The binder covers a stretch of YncB, a thermonuclease-family endonuclease from Acinetobacter, that runs from the face of several β-strands onto neighbouring loops rich in charged side chains.

The target sequence is: MVIHHYQVLDGDTIASTDLAGKMIRIRLTGIDAPENDQPMGTKSHKRLEQCLAGKPLLINWSITDKYDRLLAKVISGKQDCNLAQVQNGYAWHYKYFENDQPLIDRKNYSQAESSARTKKLGLWKSECPTPPWDWRHKRIITCSK

The starting minibinder, 71 residues with two helices at the interface, is: MEKFDYEEFKDVAENFRFSKWMAKLLKKLMENGEDSKAVRKLYKYFYKQYKKYKKLYKKEKKLYKKDLKER

Every structure and effect on binding here is a prediction model's plausible guess, and none has been measured. Each round mutates the current lead, initially this starting binder, and only improvements are carried forward.

Round 1 tries Glu7→Ile + Ser19→Val. Glu7 rests against target Tyr67, while Ser19 just grazes target Met23. Put simply, the pair is predicted to make this binder stick far less tightly. No reliable binding pose emerges, so the contacts cannot tell us which mutation is responsible.

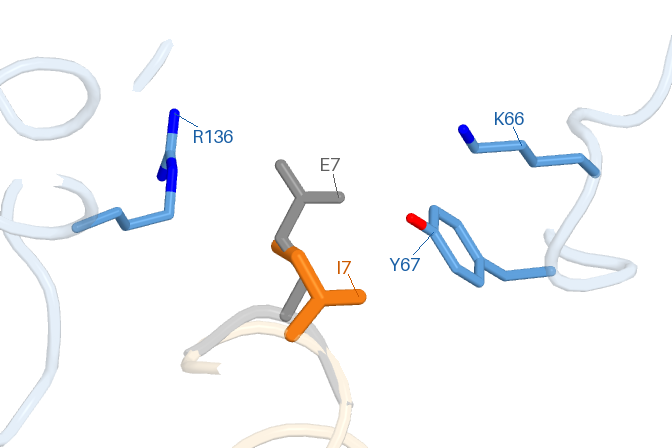
Glu7→Ile near target Lys66, Tyr67 and Arg136, with the old side chain gray, the new one orange and target residues blue. In every panel, a dashed line is a polar contact in that particular model; the text counts only contacts that most of the models share.

Round 2 is Asp11→His + Met22→Phe. Asp11 forms a salt bridge with target Arg25 and touches target Tyr67; Met22 lies on target Thr17. With these mutations, affinity will probably decrease. Phe22 keeps the threonine contact, but His11 offers the arginine only a hydrogen bond, so the lost charge pair is the likelier cause.

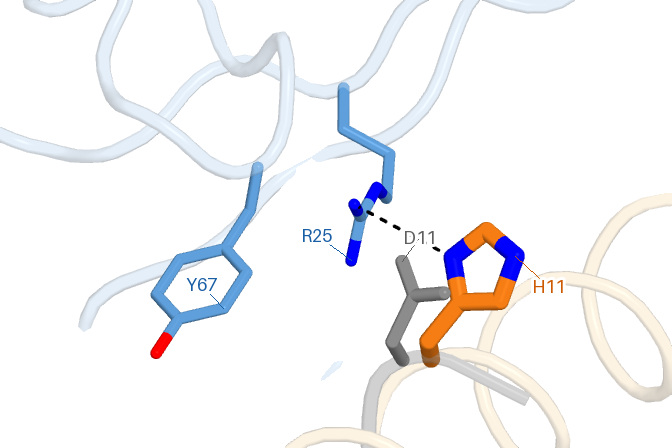
Asp11→His beside target Arg25 and Tyr67.

Round 3 makes Leu42→Arg in the second helix, where the leucine sits against target Gly21. The variant's modelled grip is tighter than before, and it becomes the current lead. Arg42 only brushes target Thr17, while distant binder Glu7 gains contact with target Arg136. Neither clearly explains the gain.

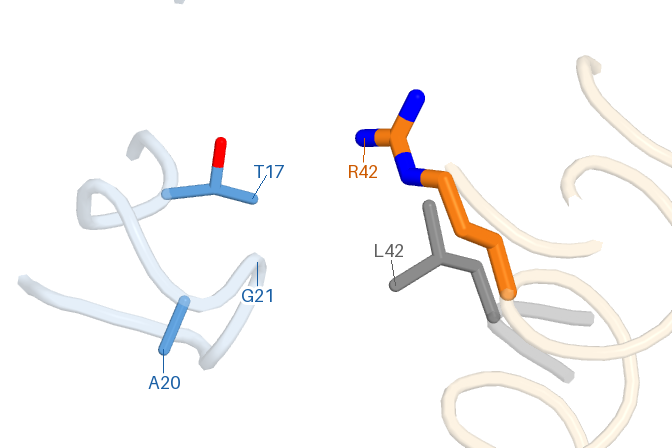
Leu42→Arg with target Thr17, Ala20 and Gly21.

Round 4 combines Asp11→Thr + Tyr45→Met. Asp11 pairs with target Arg25, and Tyr45 lies along target Lys22 and Met23, hydrogen-bonding to the latter's backbone. In short, this binder is expected to stick far less tightly. Thr11 touches the arginine without balancing its charge, and Met45 scarcely reaches target Gly21. Either loss could matter.

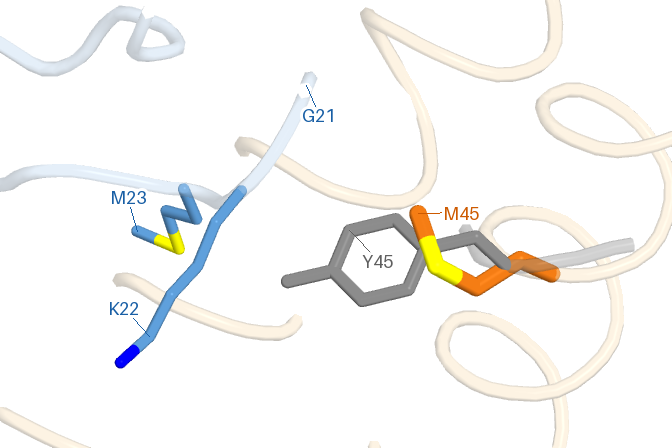
Tyr45→Met near target Gly21, Lys22 and Met23.

Round 5 tries Asn15→Lys + Asp67→Tyr. Asn15 touches target Met23, while Asp67 has no steady partner in the current lead. Given both changes, affinity will probably increase, and this variant takes over as lead. Lys15 lies against target Met23 and Arg25 despite the like charge, and binder Tyr67 meets target Lys138, adding a backbone hydrogen bond. Extra packing may outweigh the repulsion, though neither mutation can be credited alone.

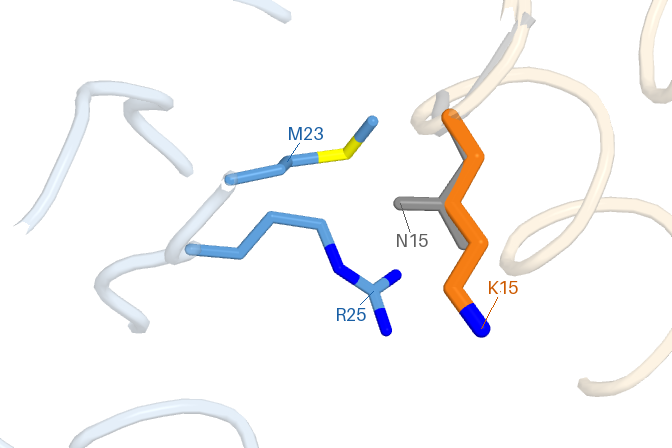
Asn15→Lys beside target Met23 and Arg25.

Round 6 is Phe16→Tyr + Tyr45→Met. Phe16 makes no lasting target contact, and Tyr45 now rests only on target Lys22. The variant's predicted grip is about as tight as before, so the lead stands. Tyr16 stays unengaged and Met45 again grazes target Gly21. Tolerance of methionine here points to Asp11→Thr as the problem in round 4, although the background has changed.

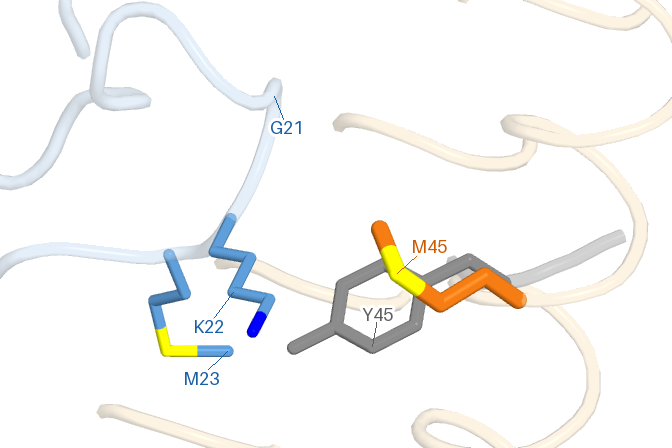
Tyr45→Met with target Gly21, Lys22 and Met23.

Round 7 makes Tyr6→His + Leu68→Glu. Binder Tyr6 nestles against target Glu35 and Arg136 and hydrogen-bonds to target Asp37; Leu68 skims target Lys138. Simply put, the modelled binder holds on far less tightly. Of the tyrosine's partners, His6 keeps only the arginine, and Glu68 brings negative charge near target Asp37. Both plausibly hurt, and binder Arg17 also lets go of target Leu9.

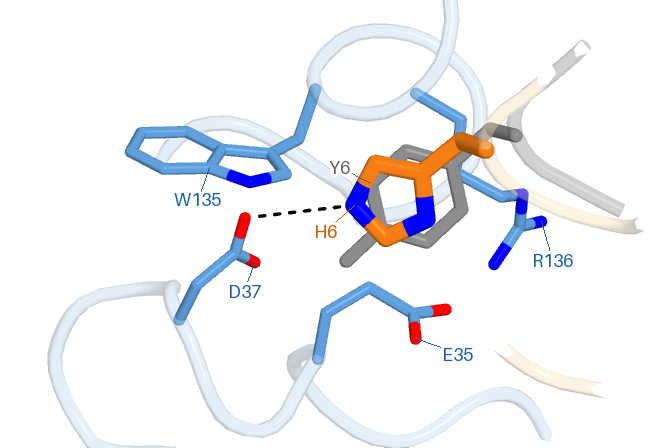
Tyr6→His among target Glu35, Asp37, Trp135 and Arg136.

Round 8 pairs Tyr6→Glu + Glu70→Tyr, replacing that same tyrosine and a loop residue whose backbone hydrogen-bonds to target Lys138. In this case, affinity will probably fall sharply. The variant cannot be placed on the target with confidence. A carboxylate beside target Glu35 and Asp37 could be repelled, but that is inference from chemistry alone.

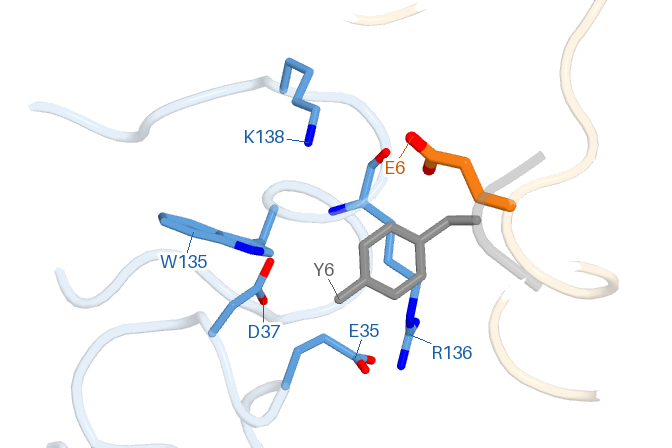
Tyr6→Glu with target Glu35, Asp37, Trp135, Arg136 and Lys138.

Round 9 tries Tyr45→Ile + Tyr67→Asp, whose tyrosines contact target Lys22 and Lys138 respectively. The variant's computed grip is looser than the current lead's. Ile45 finds no steady partner, while the restored Asp67 forms a salt bridge with target Lys138. That bridge apparently cannot make up for losing both rings and, elsewhere, the pairing of binder Lys10 with target Asp12.

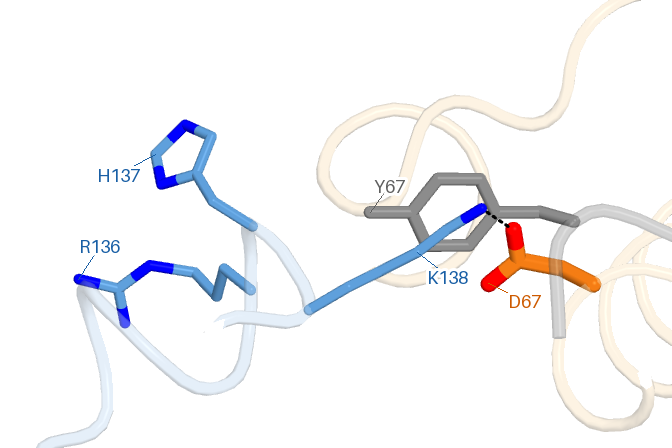
Tyr67→Asp near target Arg136, His137 and Lys138.

Round 10 is Asp11→Tyr + Arg42→Tyr. Asp11 holds its bridge to target Arg25, and Arg42 lightly touches target Thr17 and Gly21. Put plainly, the prediction is a binder that sticks far less tightly. Tyr42 hydrogen-bonds to the backbone of target Leu19, but Tyr11 merely leans on target Arg25. Histidine, threonine and tyrosine at binder position 11 all accompany losses, suggesting the charge matters, though none is tested alone.

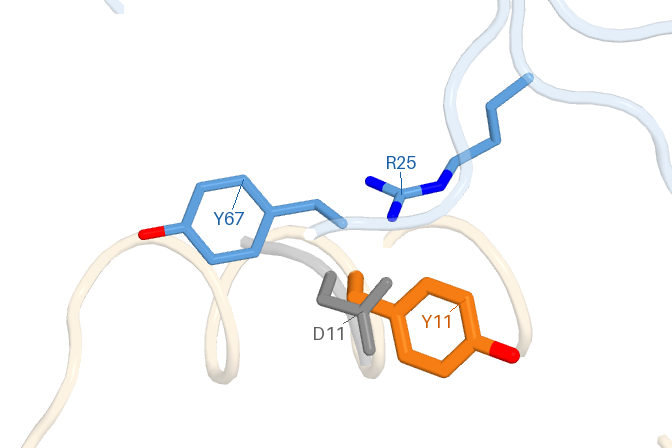
Asp11→Tyr beside target Arg25 and Tyr67.

Round 11 makes Tyr6→Arg alone, removing the ring that contacts target Glu35, Asp37 and Arg136. With this mutation, affinity will probably drop steeply. Arg6 forms a salt bridge with target Asp37 but loses the other contacts, and binder Lys10 loses some of its own. Charge pairing seems a poor substitute for the tyrosine's fit.

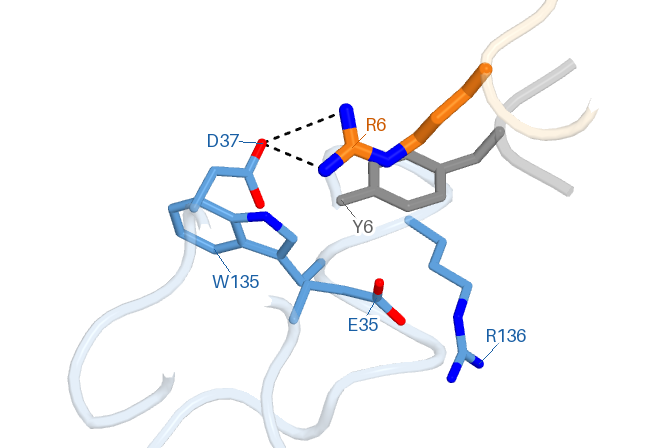
Tyr6→Arg among target Glu35, Asp37, Trp135 and Arg136.

Round 12 combines Lys10→Arg + Phe18→Trp. Lys10 bridges to target Asp10, Asp12 and Glu35, while Phe18 sits on the strands among target Gln7, Ala15, Ser16, Thr17 and Met23. The variant's expected grip is far looser than before. Arg10 retains only the glutamate among those acids. Trp18 hydrogen-bonds to the serine's backbone but leaves the threonine, and binder Trp21 loses target Tyr6. Both swaps look conservative, yet the larger groups may fit poorly.

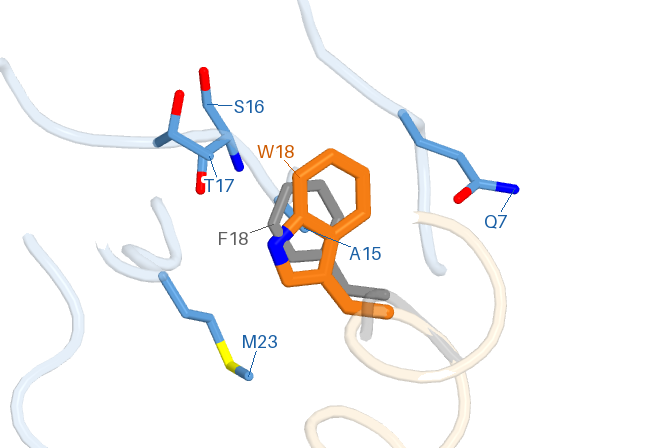
Phe18→Trp with target Gln7, Ala15, Ser16, Thr17 and Met23.

Round 13 tries Phe18→Met + Phe46→Asp, changing the ring on that strand patch and another that touches target Thr17. In short, the pair is predicted to make the binder stick much less tightly. Met18 shifts toward target Leu9, Ile24 and Arg25, and Asp46 hardly reaches target Met23. Losing aromatic cover over the strands is a likely cause.

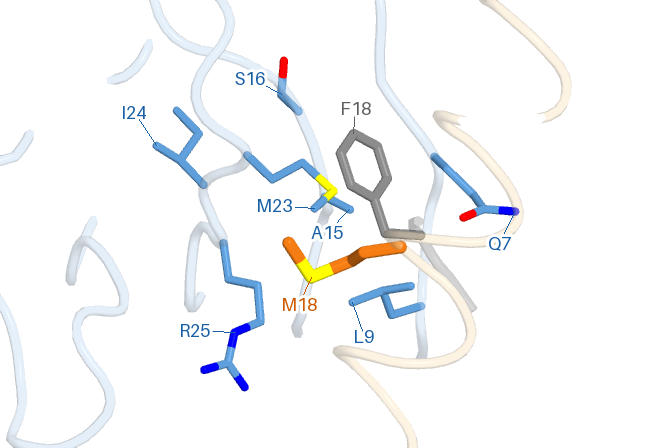
Phe18→Met with target Gln7, Leu9, Ala15, Ser16, Met23, Ile24 and Arg25.

Round 14 is Tyr6→Lys + Glu8→Asp. Binder Tyr6 contacts target Glu35, Asp37 and Arg136, while Glu8 grazes target Tyr67. After these changes, affinity will probably decrease greatly. Lys6 pairs with target Asp37, and Asp8 gains packing and hydrogen bonds with target Tyr67. As with arginine, the new salt bridge appears unable to replace the ring.

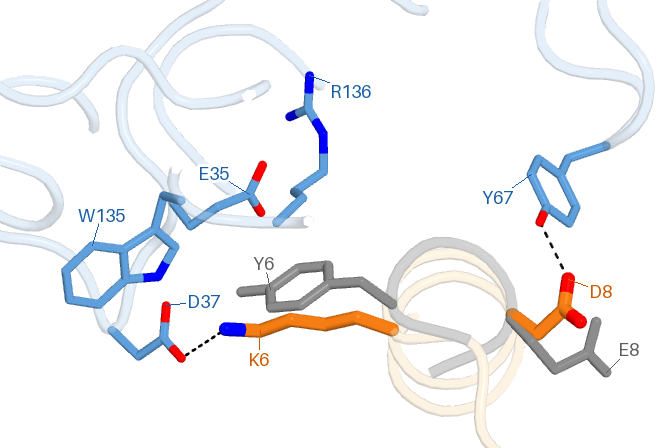
Tyr6→Lys + Glu8→Asp near target Glu35, Asp37, Tyr67, Trp135 and Arg136.

Round 15 makes Tyr64→Leu, at a second-helix tyrosine that touches and hydrogen-bonds to target Asp37. The variant's modelled grip is looser than before. Leu64 makes no steady target contact, presumably because it lacks both the reach and the hydroxyl.

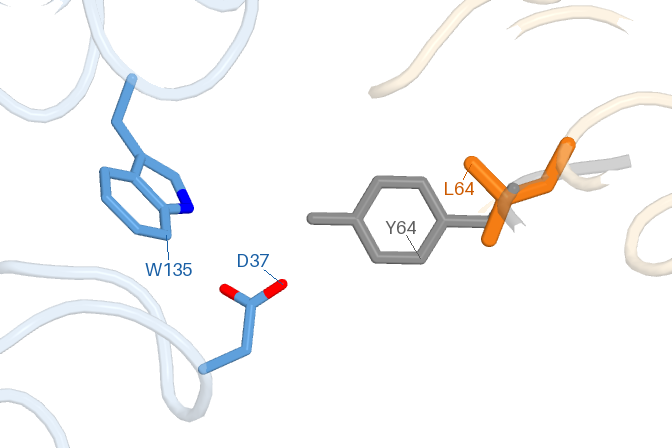
Tyr64→Leu near target Asp37 and Trp135.

Round 16 tries Met22→Glu + Leu25→His in the first helix. Met22 now only skims target Thr17, and Leu25 has no regular partner. Put simply, the binder is predicted to stick more tightly, and this becomes the current lead. Glu22 lies on target Thr17 and hydrogen-bonds to target His5, which binder His25 also touches. Binder Arg42 and Phe46 settle against target Gly21. The gain may come from extending this edge of the interface, with the two mutations' shares unresolved.

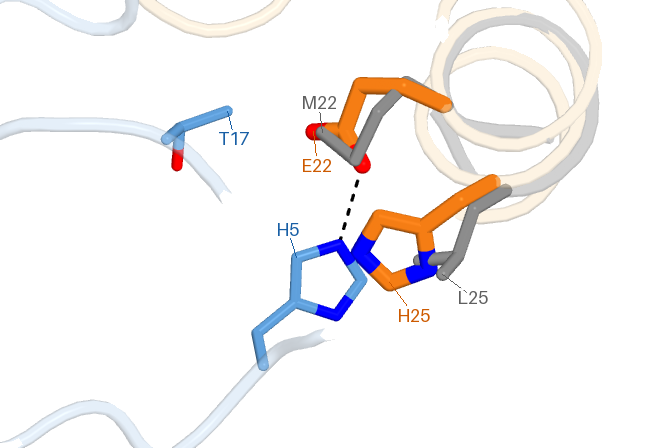
Met22→Glu + Leu25→His beside target His5 and Thr17.

Round 17 pairs Glu14→Asp + Glu70→Ser. Glu14 touches target Leu9 and bridges to target Arg25, close to the like-charged target Asp10; Glu70's backbone bonds to target Lys138. With these substitutions, affinity will probably stay about the same, and the lead is unchanged. Asp14 keeps the leucine contact and salt bridge, and Ser70 keeps the backbone bond while adding one from its side chain, which may explain the tolerance.

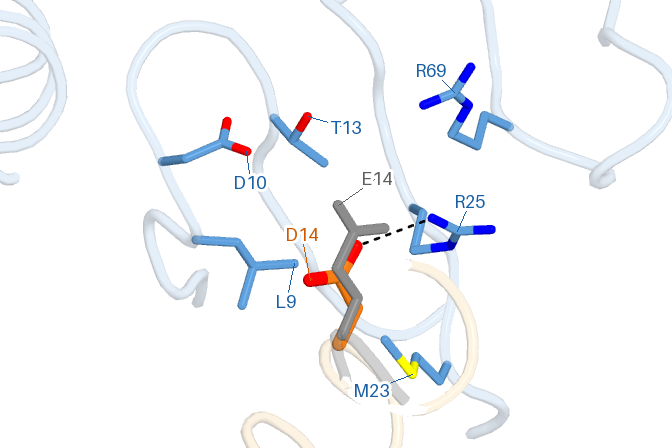
Glu14→Asp among target residues including Leu9, Asp10 and Arg25.

Round 18 makes Phe18→Ser alone, at the ring spanning target Gln7, Ala15, Ser16, Thr17 and Met23. The variant's predicted grip is far looser than before, and no dependable pose is found. Serine is probably too small and polar to cover this patch.

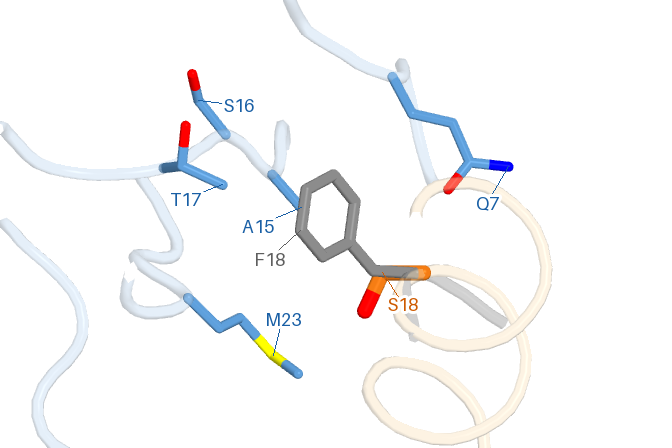
Phe18→Ser laid onto the earlier design's pose, with target Gln7, Ala15, Ser16, Thr17 and Met23.

The best design is the lead from round 16, carrying Asn15→Lys + Met22→Glu + Leu25→His + Leu42→Arg + Asp67→Tyr. Its interface is modelled with confidence, and it is predicted to bind far better than the start.

Its sequence is: MEKFDYEEFKDVAEKFRFSKWEAKHLKKLMENGEDSKAVRKRYKYFYKQYKKYKKLYKKEKKLYKKYLKER

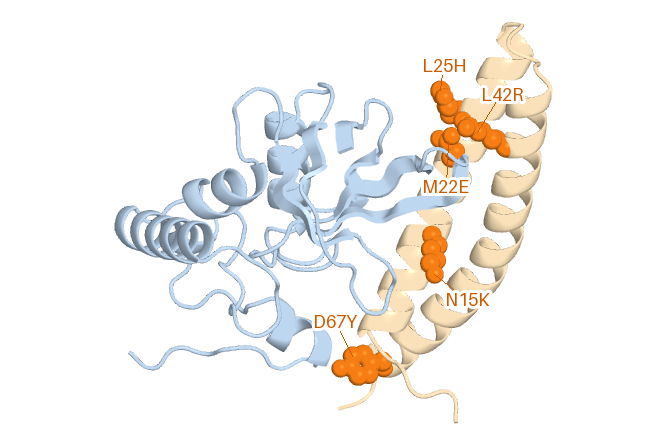
The whole final complex, with the target pale blue, the binder pale orange and side chains that differ from the start as orange spheres.

The predictions favor a binder with two aromatic anchors on its first helix: Phe18 on the target's strands, and Tyr6 against target Glu35 and Arg136 with a hydrogen bond to target Asp37. Binder Tyr64 supports that same aspartate from the second helix. Between the anchors they favor complementary charges, with binder Lys10 facing target Asp10 and Glu35, and binder Asp11 plus either acid at position 14 facing target Arg25, although this evidence comes from paired mutations.

The predicted gains come from around this core: binder Glu22 with His25 near target His5, binder Lys15 with Tyr67, and binder Arg42 for reasons the contacts leave unclear. The changes to avoid are trading binder Tyr6 for a charged residue even when a salt bridge results, replacing Tyr64 with a shorter nonpolar side chain, shrinking Phe18 and, less certainly, enlarging that ring or removing the charge of Asp11.